# Substitutions in an antibody Fv directed at WhiB

Target, the transcriptional regulator WhiB (residues unprefixed): MENWRDHAMCRDEDPDLFFPIGNTGPALVQTEQAKAICHRCPVQTRCLEWAMDTGQAIGVWGGTSEAERRSLQRRRARAGRTPG

Starting Fv (heavy chain H: and light chain L:, each numbered sequentially): VH: EVQLLESGGGLVQPGGSLRLSCAASGFTFSSYDMSWVRQAPGKGLEWVSSIRSKRGRTYYADSVKGRFTISRDNSKNTLYLQMNSLRAEDTAVYYCARDYYDESYTLSKFAVWGQGTTVTVSS VL: QAVLTQPASLSASPGASASLTCTLRSGLNVELYIIYWYQQKPGSPPQYLLRYFSDSDKQQGSGVPSRFSGSKDASANAGILLISGLQSEDEADYYCMILDDLTDVFGGGTKLTVL

The two are predicted to dock like this:
Amino acid sequence: MENWRDHAMCRDEDPDLFFPIGNTGPALVQTEQAKAICHRCPVQTRCLEWAMDTGQAIGVWGGTSEAERRSLQRRRARAGRTPG
Amino acid sequence: EVQLLESGGGLVQPGGSLRLSCAASGFTFSSYDMSWVRQAPGKGLEWVSSIRSKRGRTYYADSVKGRFTISRDNSKNTLYLQMNSLRAEDTAVYYCARDYYDESYTLSKFAVWGQGTTVTVSS
Amino acid sequence: QAVLTQPASLSASPGASASLTCTLRSGLNVELYIIYWYQQKPGSPPQYLLRYFSDSDKQQGSGVPSRFSGSKDASANAGILLISGLQSEDEADYYCMILDDLTDVFGGGTKLTVL
Repeated sequence: MENWRDHAMCRDEDPDLFFPIGNTGPALVQTEQAKAICHRCPVQTRCLEWAMDTGQAIGVWGGTSEAERRSLQRRRARAGRTPG
Repeated sequence: EVQLLESGGGLVQPGGSLRLSCAASGFTFSSYDMSWVRQAPGKGLEWVSSIRSKRGRTYYADSVKGRFTISRDNSKNTLYLQMNSLRAEDTAVYYCARDYYDESYTLSKFAVWGQGTTVTVSS
Repeated sequence: QAVLTQPASLSASPGASASLTCTLRSGLNVELYIIYWYQQKPGSPPQYLLRYFSDSDKQQGSGVPSRFSGSKDASANAGILLISGLQSEDEADYYCMILDDLTDVFGGGTKLTVL
């Protein structure tokens, strides 16, 4: 898909929604709201792949929190070190 | 009680047209994405088309692009599927399915289904 | 090749567990996908069971017993639906589904027989 961003659900939202500040009650609610939009997004996986490939360390991308992406990156790095 | 009731199925010749309707009740229709999913006799599920609640953006399976048009009328709580240039392979039960709720992050895809309406495309 | 592959049939005894697999084609990584599961009994529409992305991002469908659960086997590139404590009413067709490049894609379905 050549221009997957044209289909992203987050384009219709306040961009700040996807960049919650902190790890406390209001930020956790904001994270879940942002993830819900990503769950509806027809390009959710493309967005997640892009965020992992470009090293997006903050914000909600492709339905994932910062912590979830760190966990995915660690698993991807381990898999890359393990011979076939 | 949440309900989806499909109608408009029937027997049609190849090349013909048919319009399916799905009457929704028991929920705020305008706040949900909506989809059509079909199932050919003895076969599995195949997604056909979806329409978003916001801005009405539409998506189609490759097998139906250019022939089918999904639409919605929020004032009538009704989802539609206009099917043109019908083929034998379009023969299936067509289900209306409720998708994500715009204001709730706890809902999931195709959480509510109608009973289906049967479309038979045959000479 | 098919985007999602499910075995056509599976049999298990009452009280046992059944592990239903949904394998993604090569080139897709199951860890990046939300896997949705549906149950369909003869003559009825499908019913939503659950979705699974990770242990911290999953959802049980309304009224779905806790003996139904989702997981992933990354080494097999597969989503897993586990049904424990099998009951006769669990005999049904089971479909997995993912969203891939603007399309909702179903697996071919697994017919579970409880005998």

All structures and binding outcomes described here were predicted by computation rather than measured.

## Round 1

The substitution H:R55→M replaced a CDR-H2 arginine that only grazed D12. It was predicted to be tolerated, and the starting design remained the reference, the best variant so far and the parent of the next. Methionine made no lasting contact, and the neighbouring H:K54 lost its salt bridge to E13, suggesting that these charges contributed little at this stage.

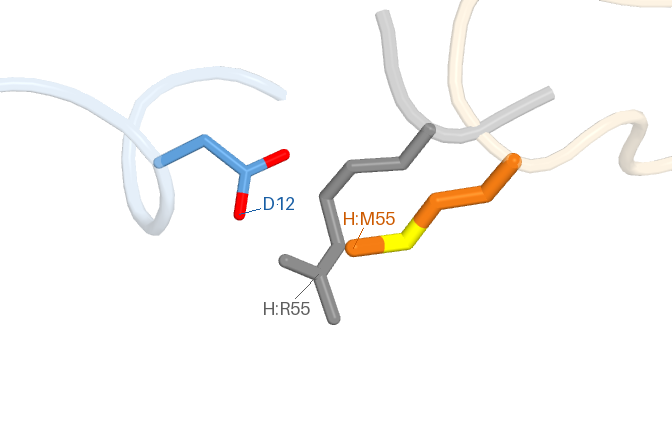
H:R55→M beside D12, with the old side chain gray, the new one orange and the target blue. Only one of the repeated predictions is pictured each time, with dashes for its possible hydrogen bonds; only those that persist from model to model count as bonds in the text.

## Round 2

H:S53→R in CDR-H2 was paired with L:Y33→N in CDR-L1. The serine had no stable partner, whereas the tyrosine rested on T45. The modelled interaction weakened, and the pair was dropped. The complex could not be modelled with confidence, so no contacts could explain the loss.

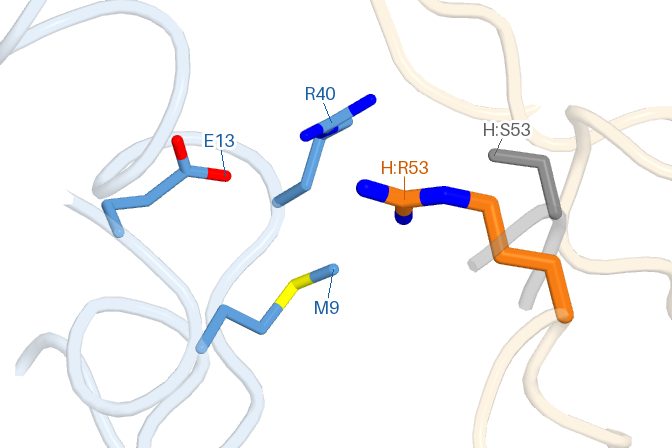
H:S53→R with target residues M9, E13 and R40.

## Round 3

H:D33→G changed a CDR-H1 residue without steady target contact, while H:Y100→I removed a CDR-H3 tyrosine that lay against R40 and hydrogen-bonded to the H39 backbone. Together they were predicted to be damaging, and the reference stood. No reliable pose emerged, leaving the cause unresolved.

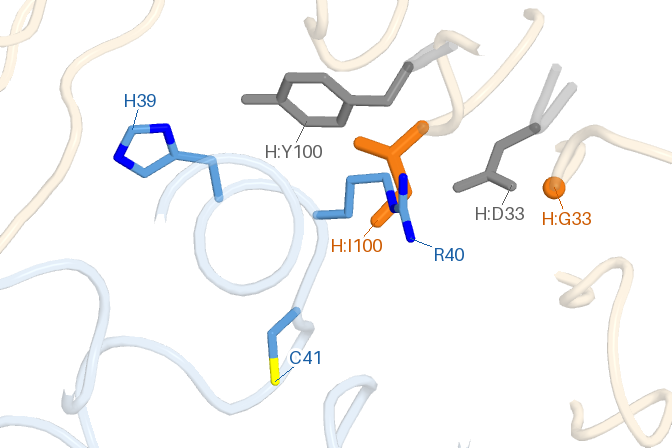
H:Y100→I and H:D33→G with H39, R40 and C41.

## Round 4

CDR-H3 received H:S104→G and H:L107→Y. The serine had brushed A36, and the leucine had no regular contact. The modelled interaction grew stronger, and this variant became the reference. The glycine backbone hydrogen-bonded to R40 and the tyrosine settled against H39 and R40, although H:D102 lost its salt bridge to R40 and H:Y105 left A36. A more pliable backbone and a ring suited to these flat side chains may both have helped.

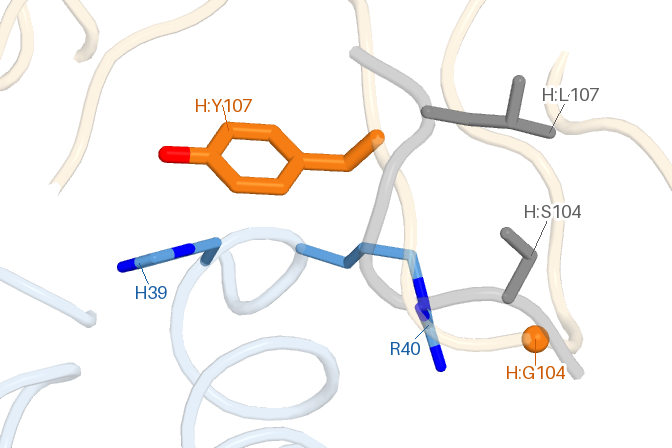
H:L107→Y and H:S104→G beside H39 and R40.

## Round 5

H:R52→Y altered a CDR-H2 arginine lying against M9 and P42. This single substitution was predicted to be advantageous and was carried forward. Tyrosine kept both contacts and added a hydrogen bond to the R40 backbone. Around it, H:D33 formed a salt bridge with R40, H:R57 bonded to the H7 backbone and H:Y59 reached P42, while CDR-H3 gave up hydrogen bonds to H39 and R40. A neutral ring probably suited the nonpolar methionine and proline better than a charged side chain did.

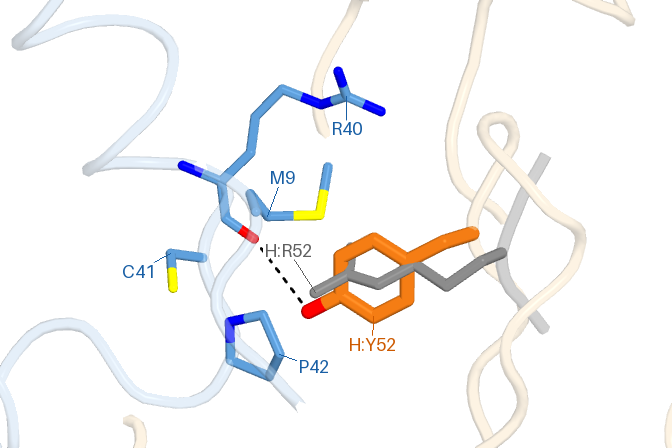
H:R52→Y among M9, R40, C41 and P42.

## Round 6

H:Y59→V replaced a CDR-H2 tyrosine that hydrogen-bonded to H7 and leaned on H7 and P42; L:I34→M changed a CDR-L1 contact with H39. The pair weakened the modelled interaction and was discarded. Methionine still met H39, but valine made no steady contact, H:Y52 lost its hydrogen bond and H:Y100 its packing. Valine was plausibly too short, though its effect was not isolated.

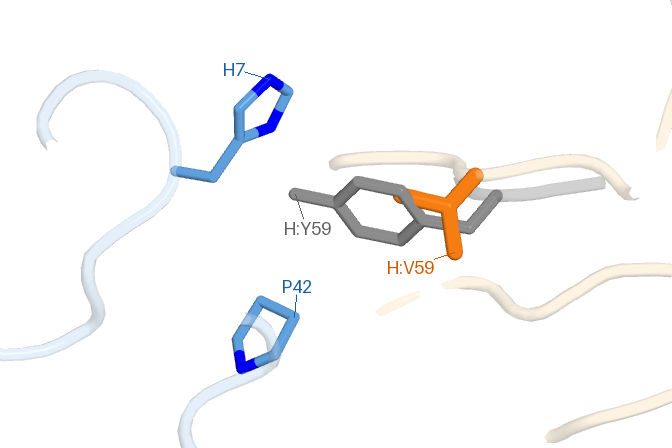
H:Y59→V beside H7 and P42.

## Round 7

H:Y59→H and H:Y100→H exchanged two tyrosines, the first touching H7 and P42 and the second H39 and R40. The prediction was severely damaging, so neither was kept. The histidines retained only P42 and R40, respectively, while H:Y52 slipped from P42 and L:L32 from T45 and E49. Smaller, more polar rings may have supported the whole interface less well.

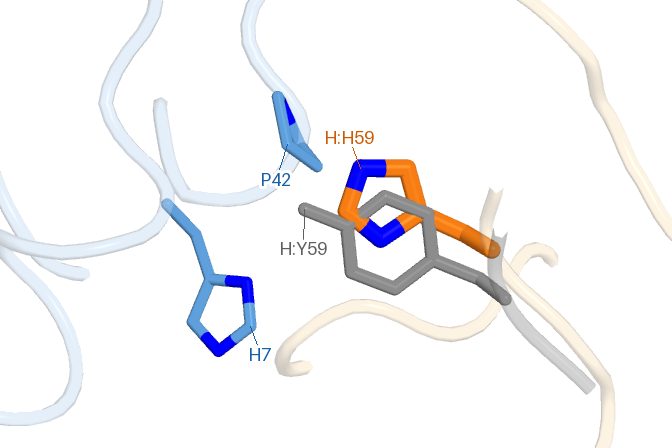
H:Y59→H with target residues H7 and P42.

## Round 8

H:D33→Q removed the acid paired with R40, and H:R57→F removed the CDR-H2 arginine bonded to the H7 backbone. The modelled interaction was weaker than that of the reference, which stayed. Glutamine merely skimmed M9, phenylalanine hardly reached D6 and H7, and H:Y52 lost its bond to R40. New backbone-directed bonds from H:R55 and H:Y100 apparently did not compensate.

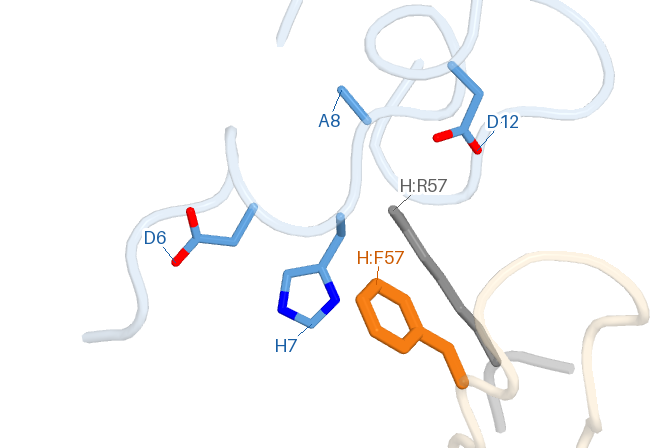
H:R57→F near D6, H7, A8 and D12.

## Round 9

H:Y52→T was combined with H:Y100→F. The former tyrosine had engaged M9, P42 and the R40 backbone, the latter H39 and R40. Predicted to be damaging, the combination was set aside. Phenylalanine still lay on R40, but threonine found no partner, and the H:D33 salt bridge disappeared. This was consistent with the ring at H:52 organising its neighbours, without proving it.

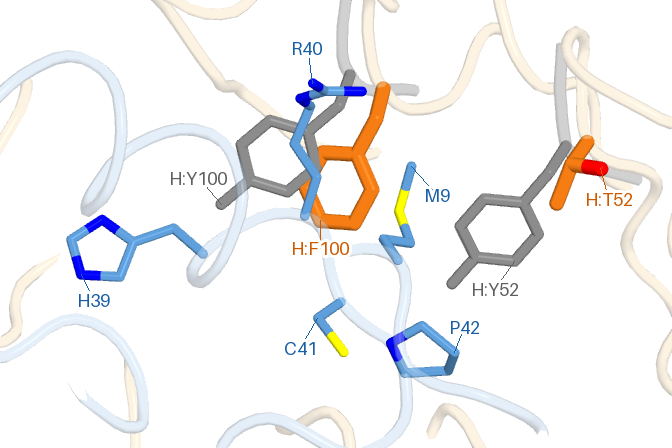
H:Y52→T and H:Y100→F with M9, H39, R40 and P42.

## Round 10

H:Y52→D and L:Y33→T replaced the tyrosine covering M9 and P42 and the one resting on T45. The modelled interaction became weaker, leaving the reference unchanged. Aspartate scarcely touched M9, threonine lost T45, and H:Y107 displaced H:Y100 as the partner of H39 and R40. Both short, polar replacements probably left surface uncovered.

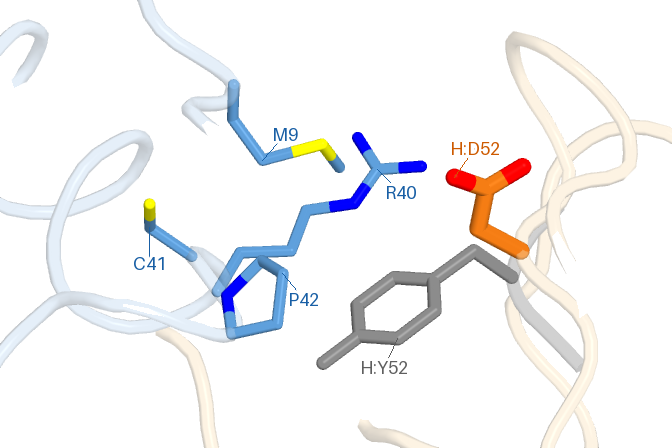
H:Y52→D near M9, R40, C41 and P42.

## Round 11

H:D33→R reversed the charge facing R40, while H:Y105→Q changed a CDR-H3 residue in glancing contact with E32 and A36. The modelled interaction weakened sharply, and the variant was rejected. Arginine made no stable contact, glutamine lay against Q33, and H:Y100 left H39. Exchanging a salt bridge for possible repulsion from R40 was a plausible cause, although the substitutions were not separated.

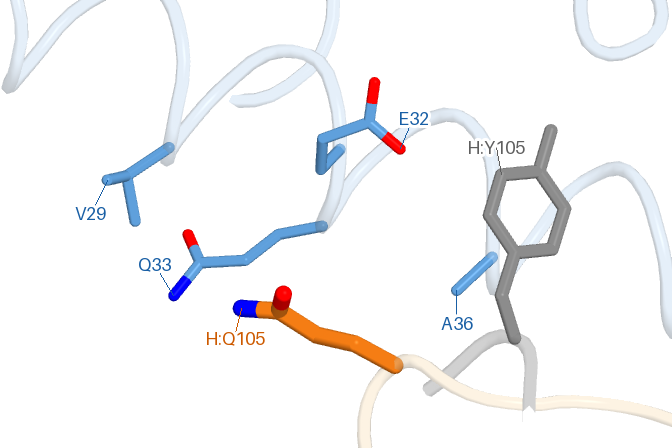
H:Y105→Q near V29, E32, Q33 and A36, with the old binder overlaid on the new pose.

## Round 12

H:Y59→E accompanied L:L102→F in CDR-L3. Both original residues rested on H7 and P42, and the leucine also shared a backbone hydrogen bond with P42. The pair was predicted to be damaging and was not retained. Phenylalanine preserved the leucine's contacts and added V43, whereas glutamate held none and H:Y100 lost its packing. As in rounds 6 and 7, losing the tyrosine's hold on H7 may have mattered.

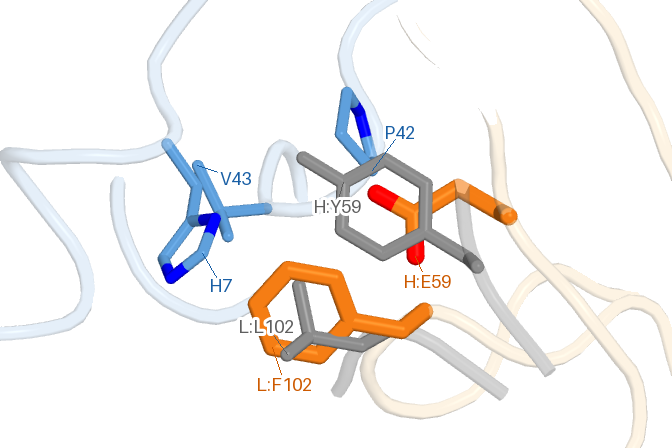
L:L102→F and H:Y59→E around H7, P42 and V43.

## Round 13

L:F53→Q removed a CDR-L2 ring from L48 and T64, and L:L102→I reshaped the residue at H7 and P42. A weaker modelled interaction followed, and the reference held. Glutamine only grazed L48; isoleucine met M1 instead of H7 and P42, without the backbone bond. Lost nonpolar packing, awkward branching near the backbone, or both could have been responsible.

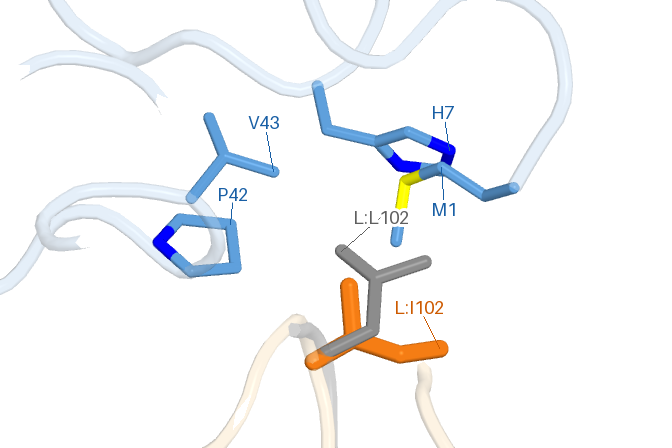
L:L102→I with M1, H7, P42 and V43.

## Round 14

L:E31→D shortened a CDR-L1 acid that lay along R75 and formed a salt bridge with it. The substitution was predicted to be tolerated but was not adopted. Aspartate kept the salt bridge without the packing, suggesting that charge mattered more than length. The backbone bond from L:L32 to T45 also vanished at no evident cost.

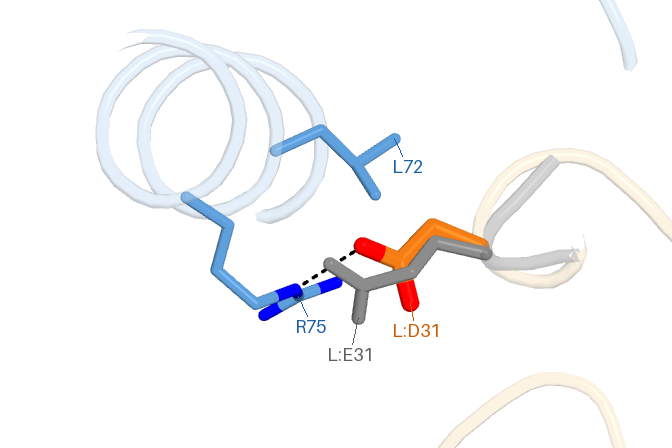
L:E31→D beside L72 and R75.

## Round 15

H:Y105→S trimmed the tyrosine that brushed E32 and A36. The modelled interaction was essentially unchanged, as was the choice of reference. Serine lightly touched H39, and L:E31 gained contact with L72. This peripheral position seemed not to need a large ring.

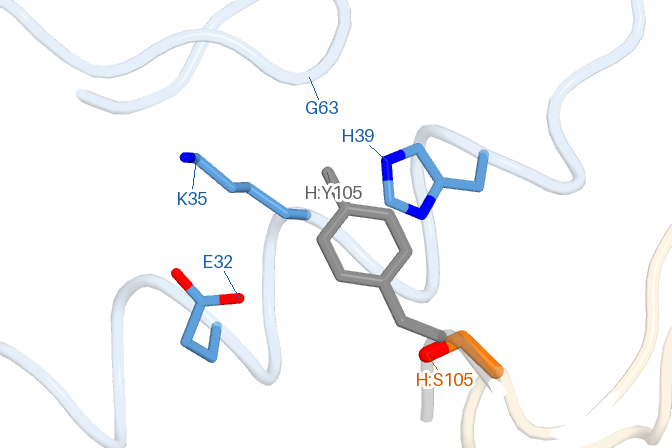
H:Y105→S near E32, K35, H39 and G63.

## Round 16

L:E31→D, facing R75, returned alongside L:L99→K, which replaced a CDR-L3 leucine lying on P42. The combination was predicted to be advantageous and became the reference. Aspartate kept the salt bridge, while lysine hydrogen-bonded to the backbones of H39 and C41. Because the aspartate alone had been neutral, the gain probably came from lysine, whose long side chain can deliver an ammonium group to backbone carbonyls.

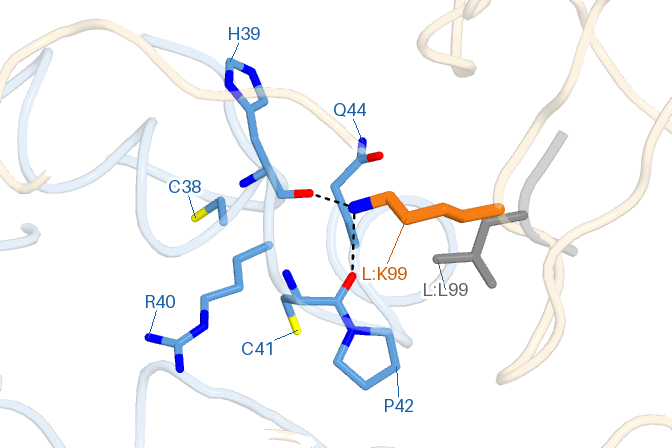
L:L99→K among C38, H39, R40, C41, P42 and Q44.

## Round 17

H:Y100→S and H:E103→Y changed CDR-H3 residues that had no persistent target contact in this reference. They were predicted to be tolerated, and the reference was kept. Neither replacement engaged the target, and H:R57 lost its links to H7 and D12 without apparent penalty. H:Y100 therefore appeared dispensable in this background, a caution against blaming it for earlier losses.

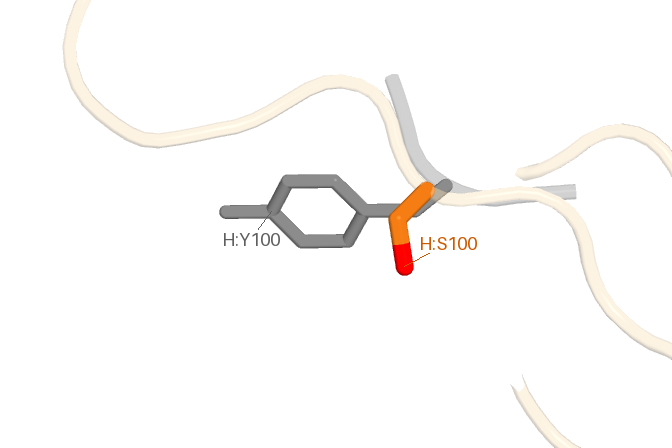
H:Y100→S, with no target residue close enough to be drawn.

## Round 18

H:Y105→H changed a residue then skimming E32 and Q33. L:L32→H replaced a CDR-L1 leucine that contacted L48, E49, M52 and L72 and bonded through its backbone to T45. The modelled interaction strengthened, and both were kept. H:H105 remained marginal, whereas L:H32 added a hydrogen bond to E49 and retained every contact except L72. A ring able both to pack and to donate a hydrogen bond offered a likely explanation, though neither substitution was tested alone.

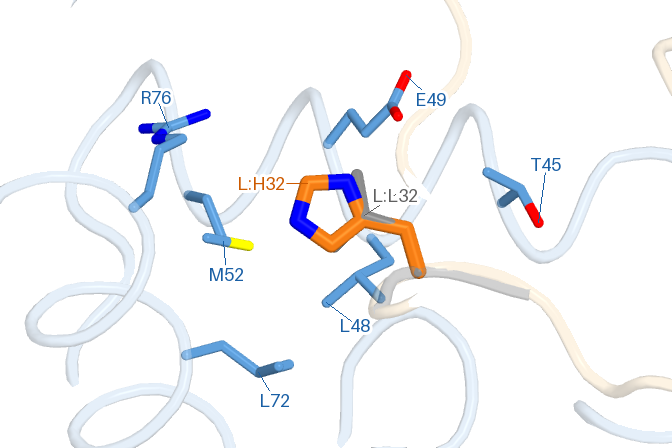
L:L32→H with T45, L48, E49, M52, L72 and R76.

## The resulting design and the target's preferences

The round 18 variant was best overall, with a far stronger modelled interaction than the start. It carried H:R52→Y, H:S104→G, H:Y105→H, H:L107→Y, L:E31→D, L:L32→H and L:L99→K.

Final sequence: VH: EVQLLESGGGLVQPGGSLRLSCAASGFTFSSYDMSWVRQAPGKGLEWVSSIYSKRGRTYYADSVKGRFTISRDNSKNTLYLQMNSLRAEDTAVYYCARDYYDEGHTYSKFAVWGQGTTVTVSS VL: QAVLTQPASLSASPGASASLTCTLRSGLNVDHYIIYWYQQKPGSPPQYLLRYFSDSDKQQGSGVPSRFSGSKDASANAGILLISGLQSEDEADYYCMIKDDLTDVFGGGTKLTVL

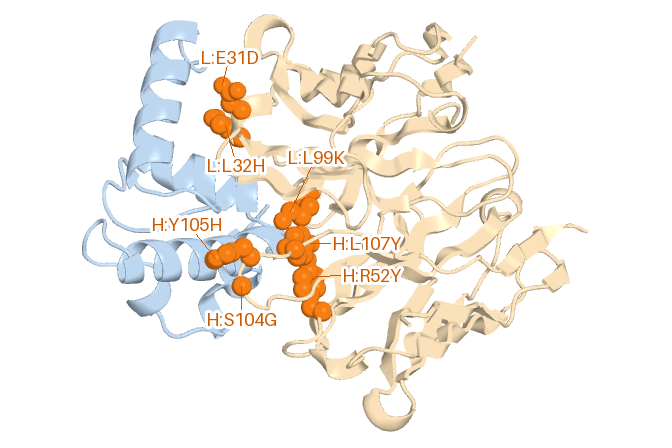
The final complex, with the target pale blue, the binder pale orange and side chains differing from the start as orange spheres.

The predictions favoured a binder that surrounded the target's H39–P42 segment with rings and hydrogen-bond donors. Support was clearest for tyrosine at H:52, covering M9 and P42, and lysine at L:99, reaching the H39 and C41 backbones. Paired substitutions also pointed to an acid at H:33 for R40, tyrosine at H:59 for H7 and P42, and glycine at H:104 together with tyrosine at H:107.

Elsewhere, the favoured light chain placed leucine at L:102 against P42, aromatic residues at L:33 and L:53 against T45 and L48, histidine at L:32 beside E49, and either acid at L:31 opposite R75. H:55, H:103, H:105 and, latterly, H:100 tolerated change. The predictions disfavoured combinations that shrank the rings at H:52, H:59, L:33 or L:53 or removed the acid at H:33. The most damaging put histidines at H:59 and H:100, or arginine at H:33 with glutamine at H:105.